# Stepwise mutation of a nanobody against a bacterial helix-turn-helix protein

The target, a bacterial helix-turn-helix domain protein, has the sequence: MPVIDVKATGNNIKNIIRSKGFKISDVQARCGFNTPQAIFKWMRGDAVPTIDNLIILADMFDTPIDKIIIVTRI

The starting binder, a nanobody (VHH), has the sequence: DVQLVESGGGLVQAGGSLRLSCAASGFTFRAYRMYWGRQAPGKGREWVSGISSLGSRTAYASSVKGRFTISRDNAKNTLYLQMNNLKPEDTALYYCVKGDVYPGASLGSIGPGSYWGQGTQVTVSS

Here is the predicted structure of the unmutated complex.
């Protein structure tokens, strides 16, 4: 059964942001967030981005959703 | 407020070159896919070229491929279109376009909800 690895996904988002030269504020602005709290939750592995947020991230990062989320089997 | 200010248009002889610029403000430029569109006299608006947010991928209409080059400078919030080997059929009002976000959005089309600038006129004489 495939499941999203929330912690690995958060690390991947963090790594993409850093390696591509984005700032947290870029992601915050693009997603329309009033604070960066949701982004920090993703990066810690406390939450997975919503589907709407993943669409935004994929466009912004120029990276397909299946290369942003990390899936594992249980 | 979103602003897109195009410049660099003008009258040019067939076979000549022009470089269009678009100064962007009022949004996080580096976080958005951008396009050039154009509208020839008496015709609808059409997609010309697209570029990803960081500039790593580009796409071109078949009629301009090999002649036009889209680029961006995210440090200067500026989008460019280098137009070489211009033809009379390239005569149009050229628009800078801020892309929208939708599932399946692509560099090869301008989606609904995109924001268009006022345009800069390019006229190619024979």
């Amino acid at each position: 059964m495939p499941v999203i690895d929330v912690k690995a996904t958060g690390n991947n988002i963090k790594n993409i942001i850093r390696s591509k030269g984005f700032k947290i504020s870029d992601v915050q602005a693009r997603c329309g967030f009033n604070t960066p709290q949701a982004i920090f939750k993703w990066m810690r592995g406390d939450a997975v981005p919503t589907i709407d947020n993943l669409i935004i991230l994929a466009d912004m990062f120029d990276t397909p959703i299946d290369k942003i989320i990390i899936v594992t089997r249980i | 407020d979103v602003q897109l200010v195009e410049s660099g248009g003008g009258l040019v002889q067939a076979g000549g070159s022009l470089r269009l610029s678009c100064a962007a403000s009022g949004f996080t430029f580096r976080a958005y896919r951008m396009y050039w569109g154009r509208q020839a006299p008496g015709k609808g608006r059409e997609w010309v070229s697209g570029i990803s947010s960081l500039g790593s991928r580009t796409a071109y209409a078949s009629s301009v491929k090999g002649r036009f080059t889209i680029s961006r400078d995210n440090a200067k919030n500026t989008l460019y279109l280098q137009m070489n080997n211009l033809k009379p059929e390239d005569t149009a009002l050229y628009y800078c376009v801020k892309g929208d976000v939708y599932p399946g959005a692509s560099l090869g089309s301008i989606g609904p909800g995109s924001y268009w600038g006022q345009g800069t006129q390019v006229t190619v004489s024979s």

Residues are numbered sequentially along each chain, without an antibody numbering scheme. The site spans the target's helical residues K20, D26, R30, I56, D59 and M60 and its loop residues G21, F22 and D62, mixing charged groups with hydrophobic surface.

At the start, the binder's R30 and R33 in CDR1 form salt bridges with the target's D26 and D59, respectively. CDR2 meets the target's K20, F22, M60 and D62, while CDR3 reaches its I56. Both chains have an arginine at position 30.

Every structure and effect reported here is computed by a predictive model, not measured. Each step mutates the binder and is compared with the incumbent, the best design up to that point.

## Step 1: V101W

V101W is predicted to be neutral, so the incumbent stays. In CDR3, valine rests against the target's I56, and the larger tryptophan covers I55 as well. New hydrogen bonds reach the target's D26 and D62, but the binder's A31 stops packing on the target's R30. The hydrophobic patch appears to accept a bulky ring without a net reward.

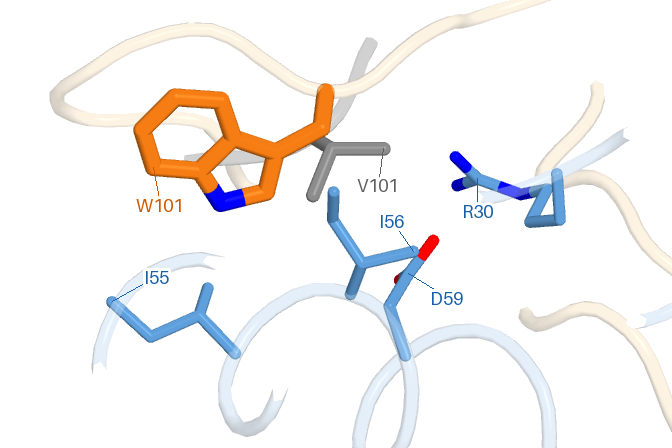
V101W beside target R30, I55, I56 and D59, with the old side chain gray, the new one orange and target residues blue. Only one of the repeated predictions is pictured each time, with dashes for its possible hydrogen bonds; only those that persist from model to model count as bonds in the text.

## Step 2: S52I

With S52I, predicted affinity rises, and the variant becomes the incumbent. The CDR2 serine only grazes the target's D62, whereas isoleucine packs against it. The binder's L54 trades contact with the target's K20 for G21, and its T28 stops packing on the target's D26. A closer fit may account for the gain, although an aspartate is no obvious partner for a hydrophobic side chain.

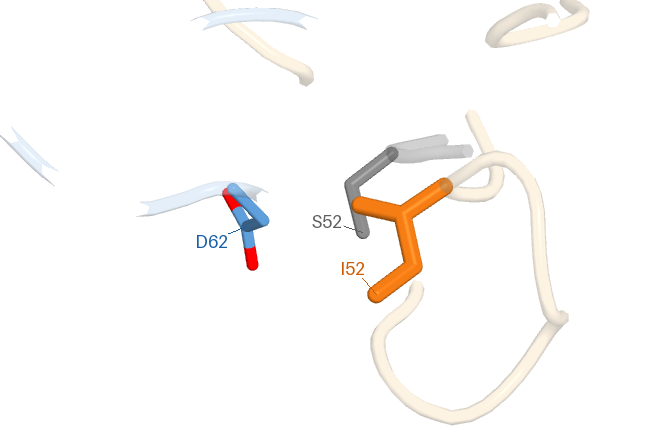
S52I beside target D62.

## Step 3: R33L

R33L is strongly disfavored by the calculation and is discarded. This CDR1 arginine forms a salt bridge with the target's D59, and with leucine the model finds no reliable binding arrangement. Leucine offers the carboxylate neither charge nor hydrogen bonds, which suggests that the bridge anchors the complex.

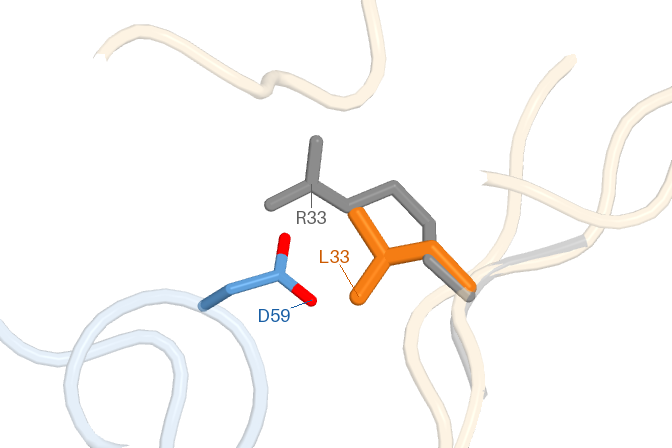
R33L, laid onto the earlier design's pose, beside target D59.

## Step 4: A31E/A105N

Computed binding goes down sharply with A31E/A105N, and neither mutation is kept. The binder's A31 in CDR1 packs on the target's R30 and hydrogen-bonds to it through the backbone, while A105 in CDR3 has no consistent contact. The variant cannot be placed with confidence. Glutamate might be too large here, or be repelled by the target's D26, but the two mutations cannot be separated.

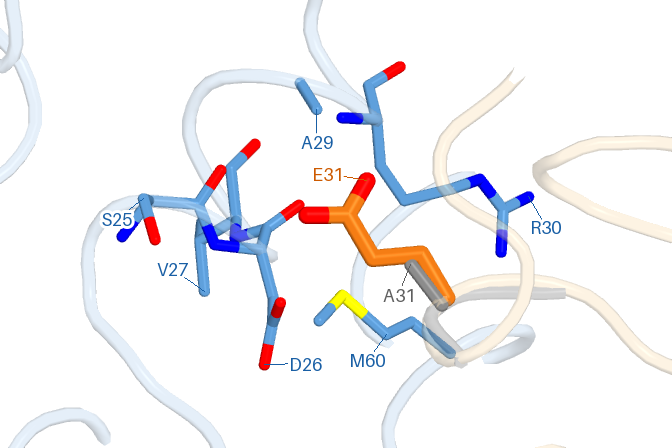
A31E, laid onto the earlier design's pose, near target D26, A29, R30 and M60.

## Step 5: R30Q/Y32D

The modelled interface deteriorates severely with R30Q/Y32D, leaving the incumbent in place. The binder's R30 bridges to the target's D26 and hydrogen-bonds to the backbone of G21, while the binder's Y32 lies against the target's R30. The variant has no well-defined pose. CDR1 loses a positive charge and an aromatic ring and gains a negative charge, any of which could be responsible.

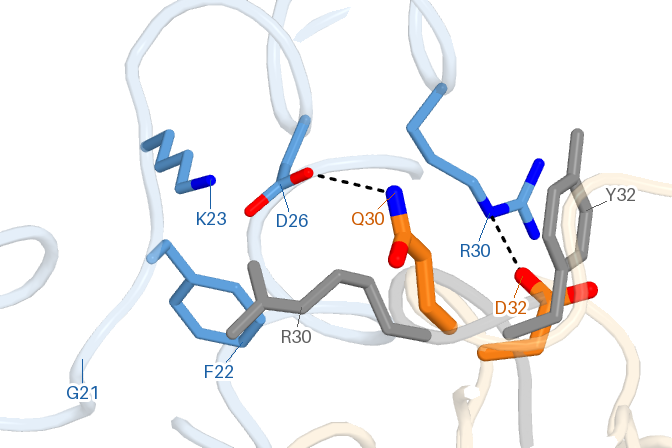
R30Q/Y32D among target G21, F22, K23, D26 and R30.

## Step 6: A31G

A31G is predicted to be highly deleterious and is dropped. Glycine could in principle keep alanine's backbone hydrogen bond to the target's R30, yet no dependable pose emerges. The missing methyl group may cost packing, and the added flexibility may unsettle CDR1.

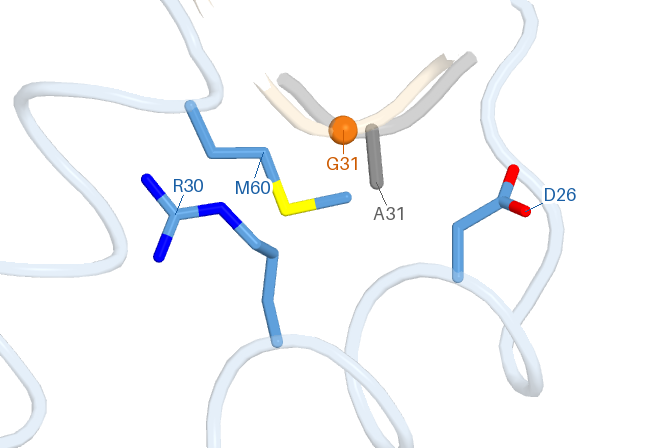
A31G near target D26, R30 and M60.

## Step 7: S53R

Predicted affinity falls steeply with S53R, which is set aside. Serine in this CDR2 position hydrogen-bonds to the backbone of the target's M60, and the arginine variant does not dock convincingly. A short side chain that reaches the target's main chain probably leaves little room for a long one, even with acidic residues nearby.

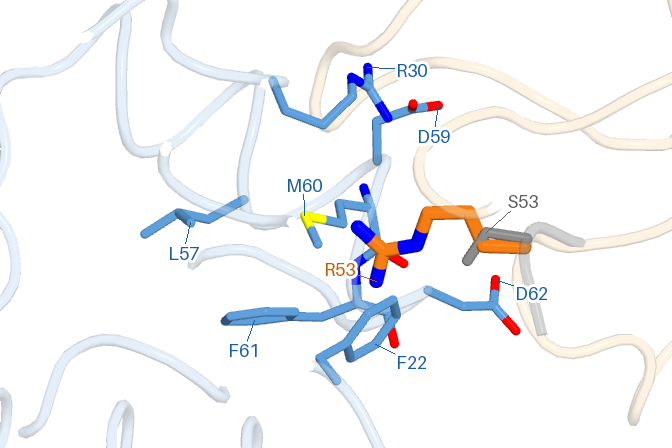
S53R, laid onto the earlier design's pose, near target F22, D59, M60, F61 and D62.

## Step 8: A31R/S53Q

The calculation strongly disfavors A31R/S53Q, and the incumbent stands. Two small residues that touch the target's R30 and M60 become long ones, and the placement turns uncertain. Crowding would fit the earlier results at both positions, and the new arginine might also repel the target's R30, but neither mutation can be blamed individually.

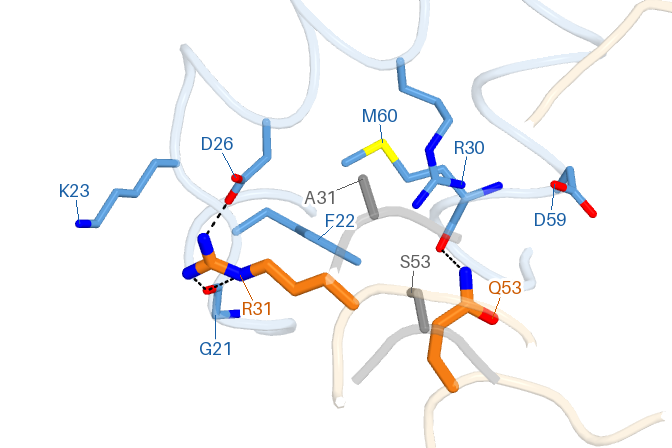
A31R/S53Q near target F22, D26, R30, D59 and M60.

## Step 9: L54V

L54V sends computed binding far down and is not retained. Leucine in CDR2 packs against the target's G21 and F22, whereas valine yields no trustworthy complex. Valine is shorter and branches closer to the backbone, so hydrophobic character without leucine's reach and shape seems insufficient.

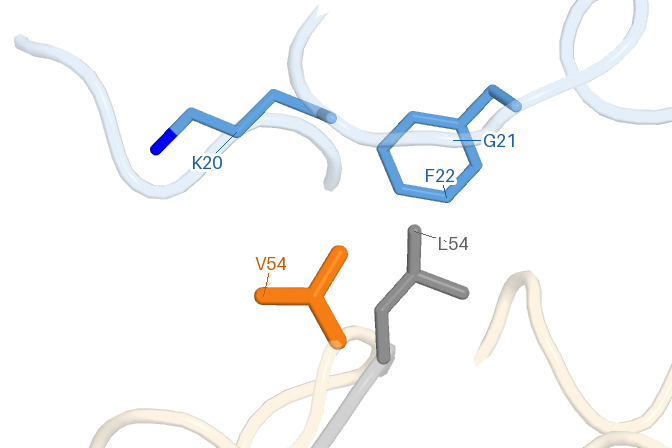
L54V beside target K20, G21 and F22.

## Step 10: R30P

For R30P, the predicted effect is severely deleterious, and the incumbent is unchanged. Proline cannot reproduce the binder arginine's hydrogen bond to the target's G21 or its bridge to D26, and the model settles on no clear pose. The rigid ring may also distort CDR1.

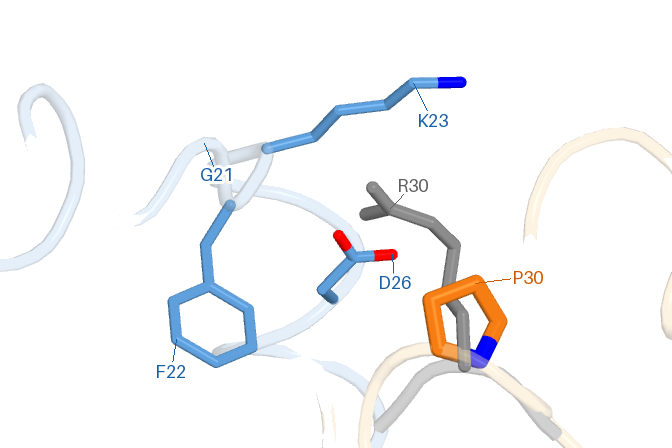
R30P near target G21, F22, K23 and D26.

## Step 11: R33K/I52F

R33K/I52F leaves predicted affinity about level, so neither mutation is adopted. Lysine preserves the salt bridge to the target's D59, supporting the idea that binder position 33 needs a positive charge. Phenylalanine extends the packing of position 52 from the target's D62 to F22, M60 and F61. The binder's R30 gains contact with the target's K23, but its S53 loses the hydrogen bond to M60. Gains and losses may cancel.

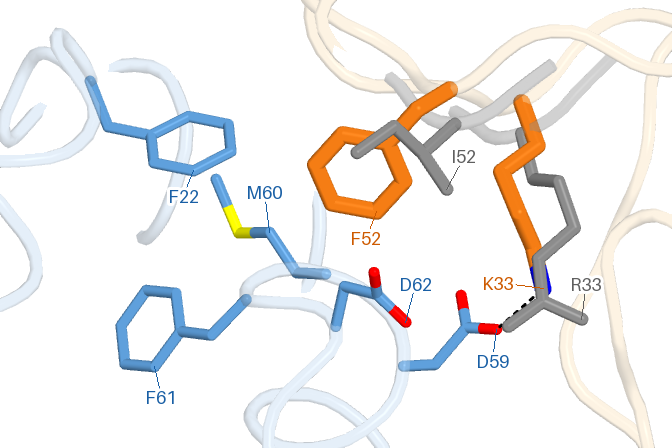
R33K/I52F beside target F22, D59, M60, F61 and D62.

## Step 12: R30E

With R30E, the modelled interface deteriorates greatly, and the mutation is abandoned. The binder's arginine pairs with the target's D26 and donates a hydrogen bond to the G21 backbone, while the glutamate variant has no credible pose. A carboxylate cannot donate that bond and would be expected to repel D26.

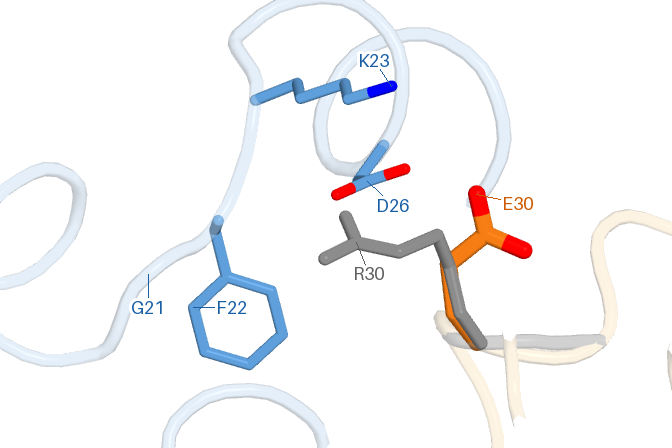
R30E, laid onto the earlier design's pose, near target G21, F22, K23 and D26.

## Step 13: I52L/Y102F

I52L/Y102F is favored by the calculation and becomes the incumbent. Leucine packs on the target's D62 as isoleucine does, and CDR3 position 102 has no persistent contact with or without its hydroxyl. The binder's R30 gains packing on the target's K23, and its S53 loses the bond to M60. These contacts do not explain the gain or show which mutation produces it.

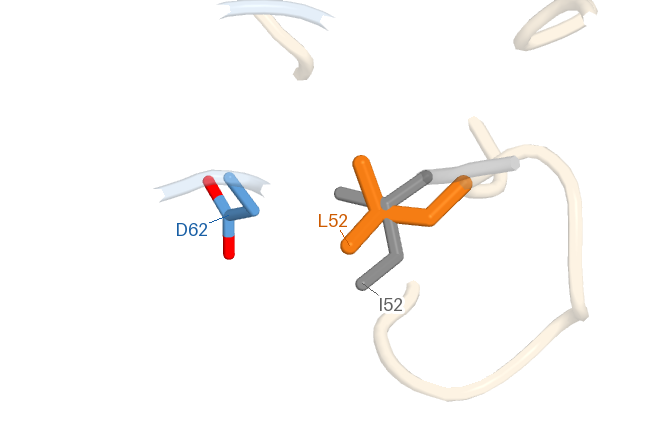
I52L beside target D62.

## Step 14: L52S/G104S

Predicted affinity rises markedly with L52S/G104S, and both mutations are carried forward. Position 52 returns to serine, which now hydrogen-bonds to the target's D62, while neither residue at CDR3 position 104 touches the target consistently.

The pose shifts. The binder's R30 leaves the like-charged target K23 and packs on F22. The binder's A31 meets the target's M60, its S53 bonds to the backbone of D59, and its T28 loses contact with A29.

Since isoleucine outperforms serine in step 2, the best residue at position 52 may depend on its surroundings. S104 could help by restricting CDR3, but neither mutation can claim the gain alone.

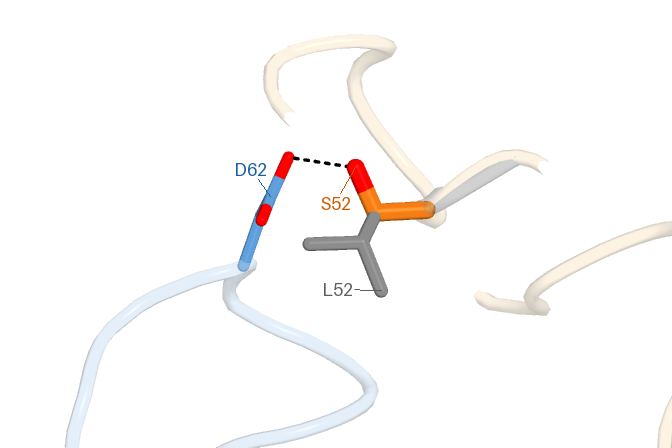
L52S beside target D62, with the old binder laid onto the new pose.

## Step 15: R30H

R30H is predicted to be beneficial and takes over as the incumbent. By this stage the binder's arginine no longer bridges to the target's D26. It bonds to the backbone of the target's K20 and G21 and packs on F22. Histidine gives up the K20 bond but keeps the other two contacts, while the binder's A31 gains packing on the target's F22 and its V101 on the target's R30.

A compact ring that can donate a hydrogen bond seems to suit this pose. Proline and glutamate lack such a donor, while the glutamine result is confounded by Y32D.

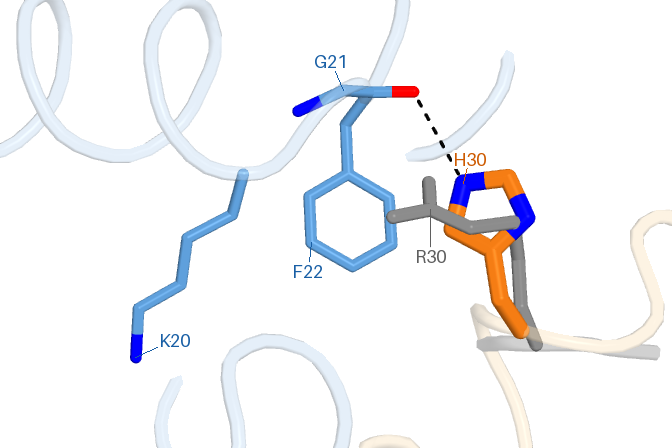
R30H beside target K20, G21 and F22.

## Step 16: L54P

Computed binding goes down substantially with L54P, so leucine stays. It packs on the target's K20 and D62 and hydrogen-bonds to D62 through its backbone. Proline, which has no amide hydrogen, keeps only the D62 packing.

CDR1 is disturbed too. The binder's H30 swaps its bond to the target's G21 for one to D26, its T28 loses a bond to D26, and its A31 leaves F22. As with valine, lost reach probably matters, here compounded by the missing backbone donor.

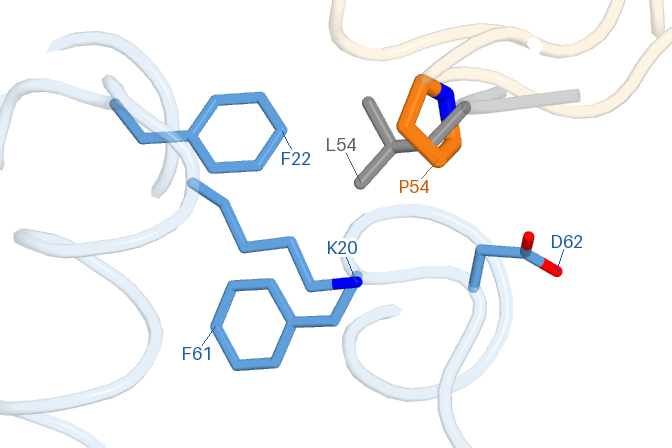
L54P near target K20, F22, F61 and D62.

## Step 17: R57Y

R57Y is disfavored by the calculation, and arginine is retained. The CDR2 arginine forms a salt bridge with the target's D62, whereas tyrosine only packs against it. An uncharged ring apparently does not make up for the ion pair.

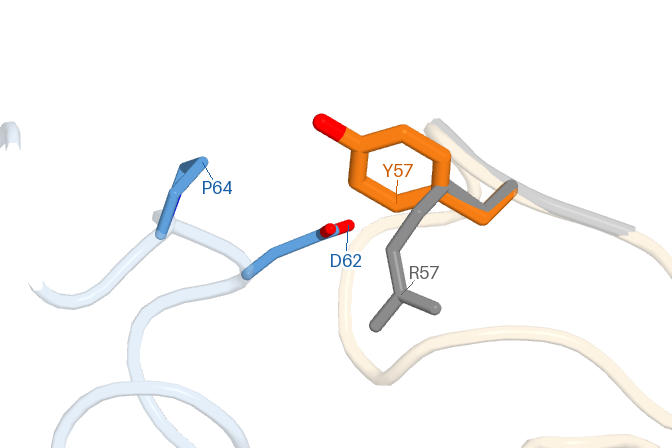
R57Y near target D62 and P64.

## The resulting design

The best design comes from step 15 and has the sequence: DVQLVESGGGLVQAGGSLRLSCAASGFTFHAYRMYWGRQAPGKGREWVSGISSLGSRTAYASSVKGRFTISRDNAKNTLYLQMNNLKPEDTALYYCVKGDVFPSASLGSIGPGSYWGQGTQVTVSS

It differs from the start by R30H/Y102F/G104S, position 52 having returned to serine. Its predicted binding is far better than that of the starting design, and its interface is modelled with confidence.

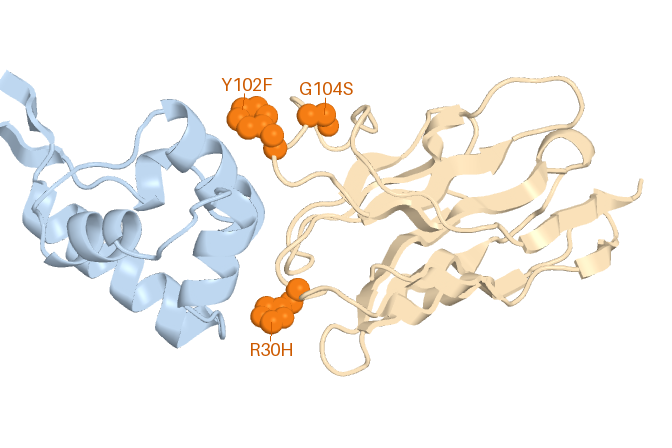
The whole final complex, with the target pale blue, the binder pale orange and the side chains that differ from the start as orange spheres.

## What the target wants from a binder

The predictions favor positive partners for two target aspartates: arginine, or possibly lysine, at binder position 33 for D59, and arginine at 57 for D62. In the final pose, the target's D62 also takes hydrogen bonds from the binder's S52 and S56 and from the backbone of positions 54 to 56.

Around the target's K20, G21, F22 and M60, the predictions favor close-fitting binder residues: histidine at 30, alanine at 31, serine at 53 and leucine at 54. The binder's T28 bonds to the target's D26, and its Y32 and V101 rest on the target's R30. The target's I55 and I56 are covered by the binder's hydrophobic F102 and P103. The binder's S104 belongs to the largest predicted gain, although its own role is unresolved.

The calculations argue against removing the charge at binder positions 33 or 57, and against glutamate or proline at 30, glycine at 31, arginine at 53, and valine or proline at 54. Long side chains at 31 also look unpromising, though they appear only in double mutants. Aromatic bulk at 101, or at 52 alongside R33K, adds contacts without a predicted benefit.